# Substitutions at the interface of an antibody Fv and a BolA-like protein

The target is a fungal BolA-like protein, or possibly one domain of it: MLKYNSVVKQLSKRLYSMSSQEQYIYDKITKQLNPKSLQVADISGGCGSMFSIQVSSEKFKGLSIVKQHKLVNEILKDDIGKWHGLQLKTSSKV

The starting binder is an antibody Fv: VH: QVQLQESGPGLVKPSETLSLTCTVSGFSISGATWHWVRQAPGKGLEWLGVILGNENPYYNTPFTSRLTISVDTSKNQFSLKLSSVTAADTAVYYCARMYNMALDHWGQGTLVTVSS VL: EIVLTQSPDFQSVTPKEKVTITCRASQSLSINLHWYQQKPDQSPKLLIKHVDTLESGIPSRFSGSGSGTDFTLTINSLEAEDAATYYCQQSTLPPNTFGQGTKLEIK

Folding the sequences together gives this model.
Amino acid sequence: MLKYNSVVKQLSKRLYSMSSQEQYIYDKITKQLNPKSLQVADISGGCGSMFSIQVSSEKFKGLSIVKQHKLVNEILKDDIGKWHGLQLKTSSKV
Amino acid sequence: QVQLQESGPGLVKPSETLSLTCTVSGFSISGATWHWVRQAPGKGLEWLGVILGNENPYYNTPFTSRLTISVDTSKNQFSLKLSSVTAADTAVYYCARMYNMALDHWGQGTLVTVSS
Amino acid sequence: EIVLTQSPDFQSVTPKEKVTITCRASQSLSINLHWYQQKPDQSPKLLIKHVDTLESGIPSRFSGSGSGTDFTLTINSLEAEDAATYYCQQSTLPPNTFGQGTKLEIK
């Protein structure tokens, strides 16, 4: 029988591990924005065509929200051409 | 230049299947996402669904049981089938490309009338 | 589902006037809010993408602004050819949705 605490944590971690495409997007944003926090999730059921991204970075300081989001879009310009959904939340607060 | 053109029958009988094809030229169908949008006479735009190259489609909720979107990469085409049609499905049907999250190219539109 | 509500539904306007059309979203959006123009018997045409970026070939009298739930399309000096129906559309979260449209007519 499964040990409750240990196995539940292991299963939860395995079930919520980032896909290779989520990891690719995560790494690309990390390289450019050096964020204090970053979450990347494929919200298309694994199809890699819709993403939710939350990111906080000092590189957003002095930018309006629209400009912050456009900076993320520019970083991802070679990727978002094939997407049909993107939910962004950005913050300059680190 | 990217161009999209809808084709298919303009008249469909109630309870039958509406079938349309969008032919894409000037751009590879694998390079973007491909959408169907319709507009009933005198009404606004209604998003039907999307397909990505040869991947699973995503359908607007009211259409999940009746709508099939498919792609034929060898012909650079994608298609719509809407089953069990009624007069409420009478509309101009548009195909469109979404690139960088915006619908930047649209077909000319084709009117489909559902009538006995 | 994200509902987009445009205002006004209809406006009769004089050439050279400044026109403002609003789009309110039922929940906060990112920059994936776009504006389309549809002239009678024509397909929709992309005017503005990502809130405020003019599509290539669109006259500079058109502009967009806003963030969060409130977005605006502005025509700074209306020309007769601008008589059309205007739609906002979001691609932030599927299903993609359109506003109900704003019809502009020339007096």

The site spans a helical face of the target (V66, H69, K70, N73, K77 and I80 to K82), loop residues C47, S49, W83 and H84, and strand residues M50 and G85 to L88. Target residues carry no prefix, while H: and L: mark the binder's heavy and light chains. Numbering is sequential along each chain and follows no antibody scheme. All structures and binding outcomes are computed, with no experimental measurements behind them.

## 1. L:S30Y

The grip of the L:S30Y variant on the target is predicted to loosen. In CDR-L1, the serine hydrogen-bonds to the backbone of L86 and rests against L88. The variant cannot be placed reliably, but tyrosine is plausibly too large to reproduce that close approach. The starting design remains the running best.

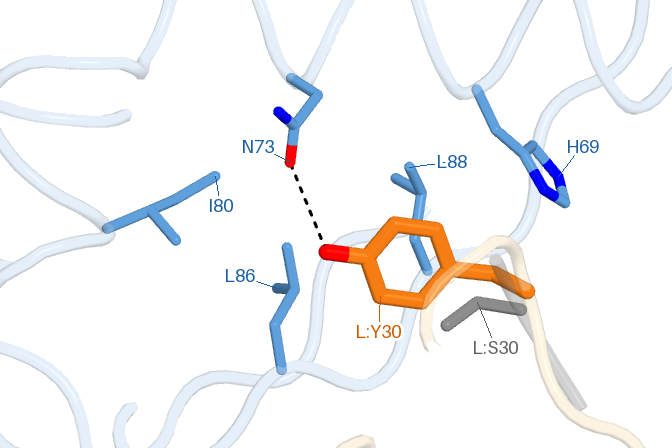
L:S30Y beside H69, N73, I80, L86 and L88, with the old side chain gray, the new one orange and target residues blue. The close-ups each come from a single predicted structure, whose polar contacts are dashed; the description keeps to bonds found in a majority of the models.

## 2. L:S30F

If L:S30F goes ahead, the running best is expected to remain the better binder. Phenylalanine has no hydroxyl to offer the L86 backbone, and again no dependable structure emerges. Together, the two aromatic substitutions suggest that this position tolerates bulk poorly, and serine stays.

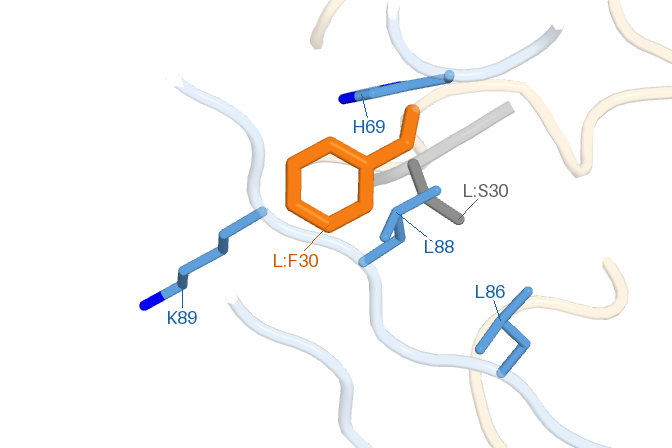
L:S30F with target residues H69, L86, L88 and K89.

## 3. H:A32N

For H:A32N, the prediction in brief is likely worse binding. The alanine, in CDR-H1, only grazes G81. A larger, polar residue may fit badly here, although the variant's placement is too uncertain to show a cause. Alanine is retained.

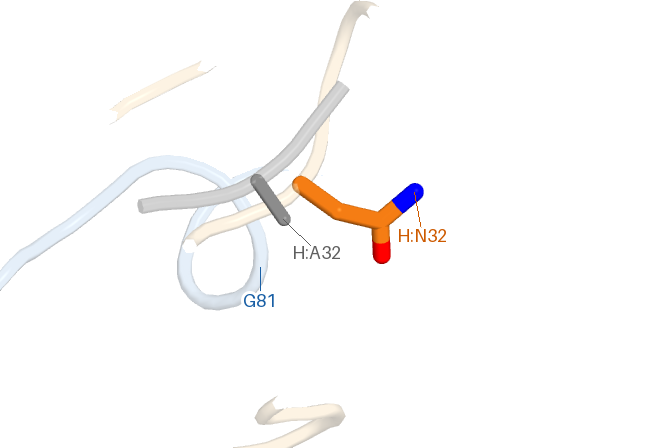
H:A32N next to target residue G81.

## 4. H:A32F + H:E55G + L:I31V

H:A32F + H:E55G + L:I31V weakens predicted binding. Beforehand, H:A32 brushes G81, H:E55 in CDR-H2 has no lasting target contact, and L:I31 in CDR-L1 lies across V66, H69, K70 and N73. The altered complex is not reliably modelled, and no single substitution can be blamed. None is carried forward.

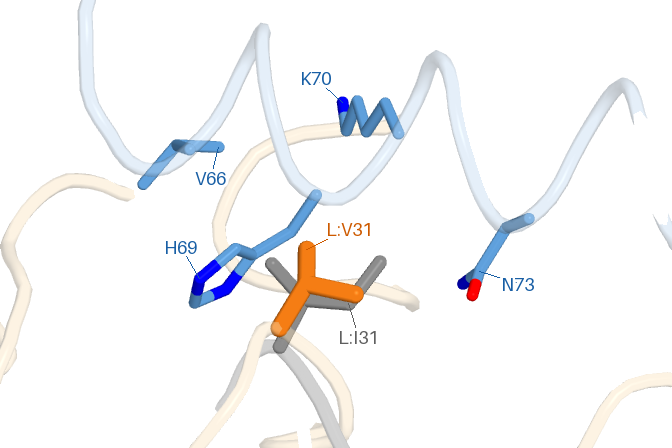
L:I31V against target residues V66, H69, K70 and N73.

## 5. H:L52D

The modelled grip of the H:L52D variant tightens greatly. In CDR-H2, leucine leans against S49 and H84, whereas aspartate stays against H84 and hydrogen-bonds to it. Elsewhere, H:N56 gains a backbone hydrogen bond to H84 and L:S30 bonds to H69, while H:M98 loses contact with H84. The gain probably reflects giving the histidine a polar partner, which leucine cannot be. This design becomes the running best.

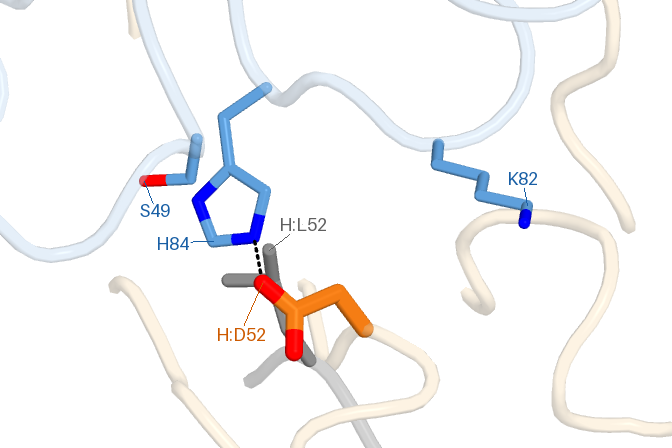
H:L52D with target residues S49, K82 and H84.

## 6. H:Y99A

With H:Y99A in place, the running best is expected to be roughly matched. The CDR-H3 tyrosine lies against G81, while alanine makes no persistent contact. The ring therefore seems to contribute little, but the substitution is not adopted.

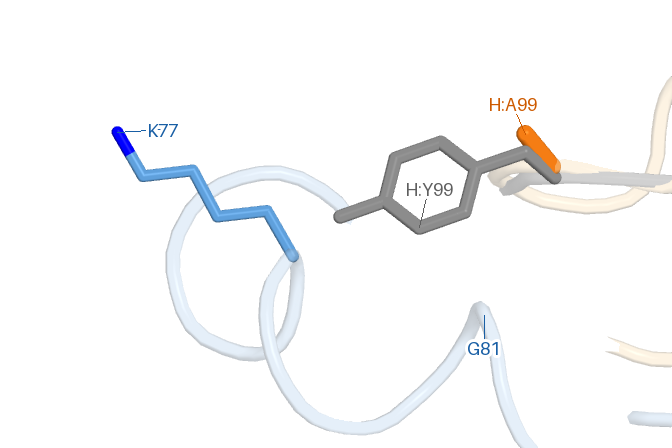
H:Y99A near target residues K77 and G81.

## 7. L:P94A

The computed verdict on L:P94A is likely worse binding. Proline in CDR-L3 sits against M50, but alanine only skims M50 and H84, and H:M101 loses its contact with W83. The proline ring may supply both a nonpolar surface for the methionine and a restraint on the loop, and it is kept.

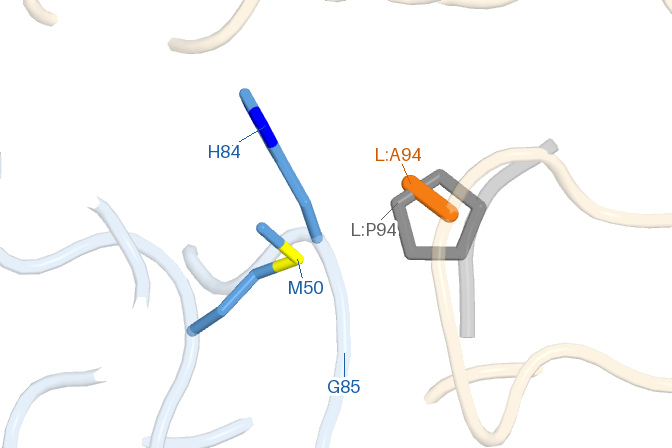
L:P94A with target residues M50, H84 and G85.

## 8. L:N32Y

L:N32Y greatly strengthens predicted binding. In the running best, this CDR-L1 asparagine makes only marginal contact with L86. Tyrosine settles against both L86 and N73 and hydrogen-bonds to the latter, so its ring and hydroxyl appear well suited to bridging a nonpolar strand residue and a polar helix residue.

Nearby, L:S30 trades its bond to H69 for one to the L88 backbone, also resting against that residue, and L:T92 gains contact with Q87. The contact of H:M101 with W83 and the backbone hydrogen bond of L:H50 to K70 are lost. The substitution joins H:L52D in the running best.

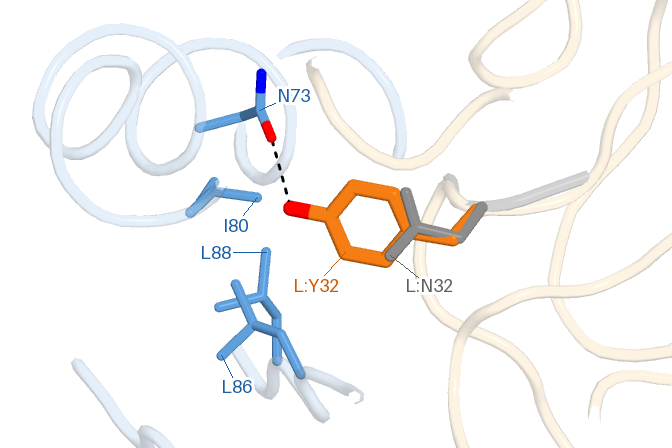
L:N32Y among target residues N73, I80, L86 and L88.

## 9. H:N54S

The predicted grip of the H:N54S variant neither tightens nor loosens appreciably. Neither residue at this CDR-H2 position engages the target consistently, which fits a neutral exchange of small polar side chains. The running best is unchanged.

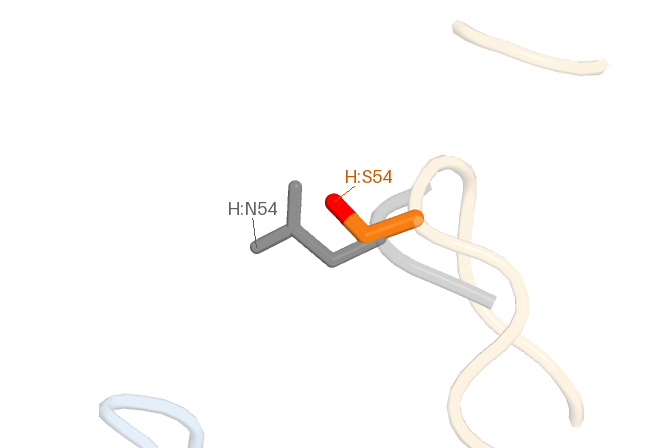
H:N54S, with no target residue near enough to be drawn.

## 10. L:S91P

If L:S91P is made, the running best is predicted to be by far the better binder. The CDR-L3 serine lightly touches H84, G85 and L86, and proline grazes only H84 and G85. The bond from L:S30 to the L88 backbone and the contact of L:T92 with Q87 disappear, although H:Y99 meets G81 and L:H50 regains its bond to K70. Proline may distort the backbone beside L:T92, which pairs with the target strand. Serine stays.

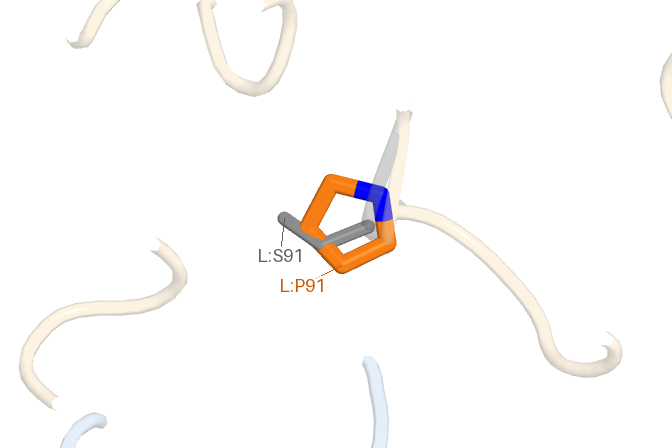
L:S91P, shown without target residues because none lies close enough.

## 11. L:L93N

In short, L:L93N is predicted to bind worse. The CDR-L3 leucine rests against Q87, and asparagine replaces that contact with a hydrogen bond. The new bond may not repay the cost of stripping water from the amide, though the contacts alone do not settle this. The substitution is dropped.

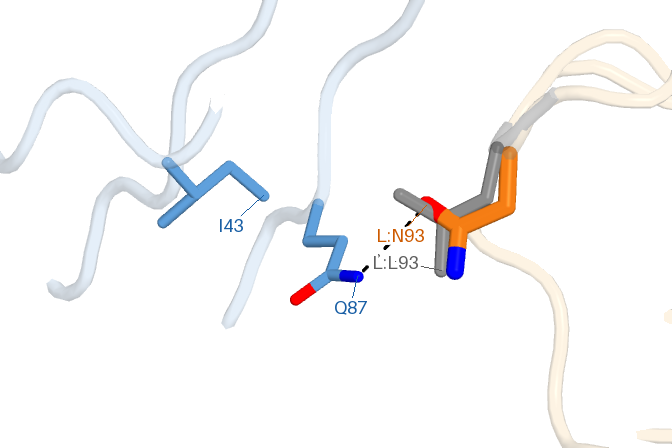
L:L93N with target residues I43 and Q87.

## 12. L:H50S

L:H50S weakens computed binding. The CDR-L2 histidine only brushes K70 and N73. With serine, a backbone hydrogen bond to K70 forms, but H:N100 loses a hydrogen bond to N73 and L:S30 no longer rests against L88. Histidine may therefore matter through its support of neighbouring residues, and it is retained.

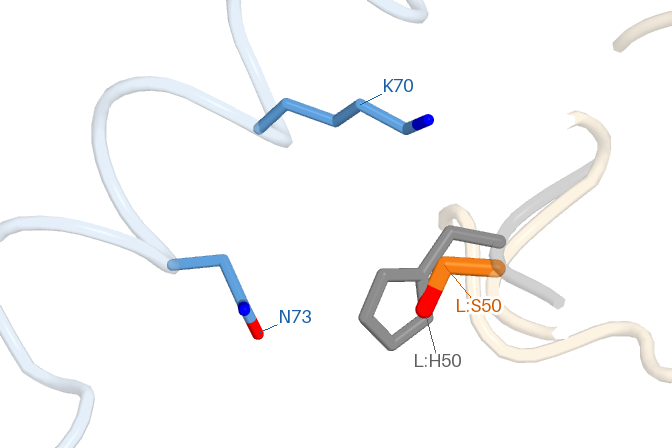
L:H50S beside target residues K70 and N73.

## 13. H:M101L + L:S91A + L:L93G

The grip of the H:M101L + L:S91A + L:L93G variant is predicted to tighten. In CDR-H3, leucine preserves methionine's contacts with I80 and G85. In CDR-L3, alanine keeps serine's light touch on H84, G85 and L86, while glycine gives up Q87 and skims M50, H84 and G85.

H:Y99 regains G81 and L:H50 its backbone bond to K70, whereas L:S30 loses hold of L88. Smaller side chains may let CDR-L3 settle more comfortably, but the individual contributions cannot be separated. All three substitutions enter the running best.

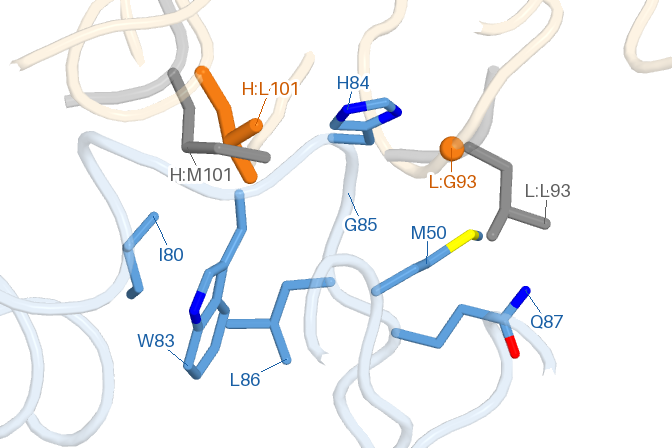
H:M101L and L:L93G with target residues M50, I80 and W83 to Q87.

## 14. L:D52M

Should L:D52M go ahead, the running best is expected to remain much the stronger binder. The CDR-L2 aspartate forms a salt bridge with K70, which methionine exchanges for nonpolar contact with V66. L:H50 also loses its bond to K70, and H:V50 its contact with H84. Hydrophobic contact apparently cannot replace charge pairing here, so aspartate stays.

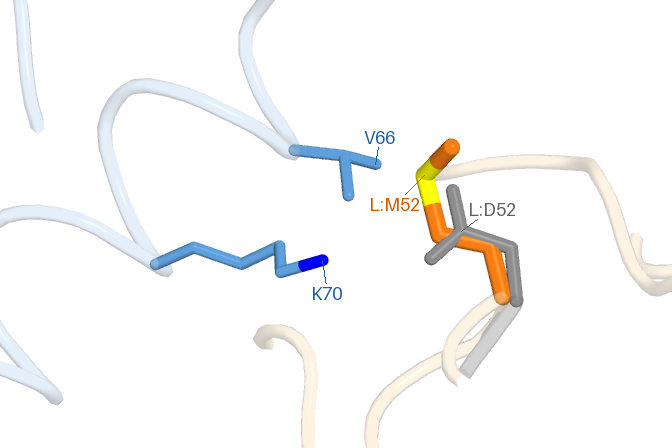
L:D52M with target residues V66 and K70.

## 15. L:T92N

The prediction for L:T92N is likely no change. This CDR-L3 position hydrogen-bonds to L86 from main chain to main chain, and asparagine preserves the bond, which may explain the tolerance. Contact with Q87 is lost, while H:L101 gains contact with L86. The running best keeps threonine.

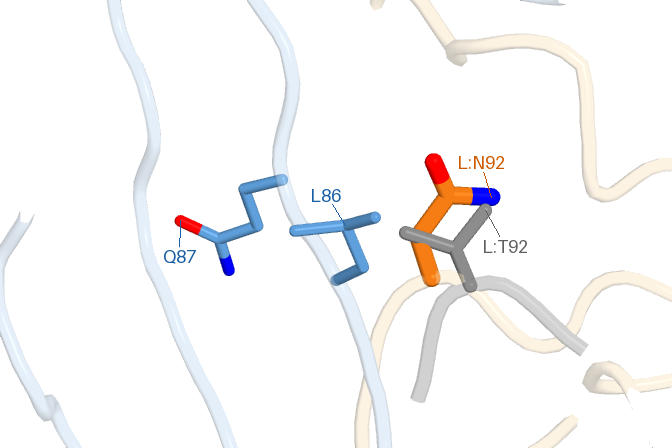
L:T92N alongside target residues L86 and Q87.

## 16. L:I31H

L:I31H greatly weakens predicted binding. Isoleucine in CDR-L1 spans V66, H69, K70 and N73, and histidine retains all but V66, which L:V51 now touches. A flat, polar ring probably fits this helical surface less well than a branched aliphatic side chain. The substitution is not kept.

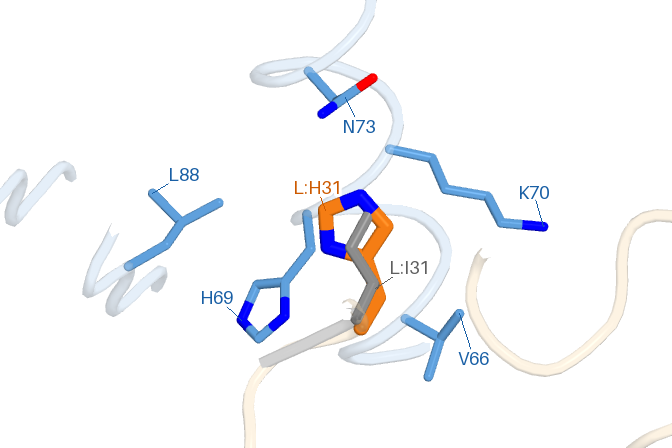
L:I31H among target residues V66, H69, K70, N73 and L88.

## The best design and what the target favors

The best design overall carries H:L52D + H:M101L + L:N32Y + L:S91A + L:L93G. It is predicted to bind far better than the starting Fv, and its interface is modelled with confidence.

Its sequence is: VH: QVQLQESGPGLVKPSETLSLTCTVSGFSISGATWHWVRQAPGKGLEWLGVIDGNENPYYNTPFTSRLTISVDTSKNQFSLKLSSVTAADTAVYYCARMYNLALDHWGQGTLVTVSS VL: EIVLTQSPDFQSVTPKEKVTITCRASQSLSIYLHWYQQKPDQSPKLLIKHVDTLESGIPSRFSGSGSGTDFTLTINSLEAEDAATYYCQQATGPPNTFGQGTKLEIK

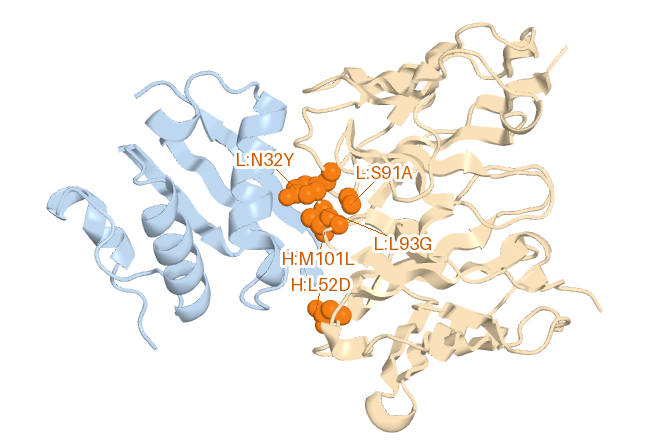
The final complex, with the target pale blue, the binder pale orange and side chains that differ from the start as orange spheres.

On the helical face, the predictions favor an acidic residue at L:52 to pair with K70, an aliphatic isoleucine at L:31 across V66, H69, K70 and N73, and a tyrosine at L:32 linking N73 to L86. At the H84 loop, they favor a hydrogen-bonding aspartate over leucine at H:52. Along the strands, L:92 holds L86 through its backbone, with either threonine or asparagine, and proline at L:94 covers M50. Small residues at L:91 and L:93, with leucine at H:101 against I80, are supported only as a combination, while H:54 and H:99 tolerate the smaller residues tried.

The predictions most strongly disfavor proline at L:91, histidine at L:31 and exchanging the charge at L:52 for methionine. They also argue against aromatic residues at L:30, asparagine at H:32 or L:93, serine at L:50 and alanine at L:94. An added hydrogen bond does not by itself improve predicted binding, and is best weighed against the contacts it displaces.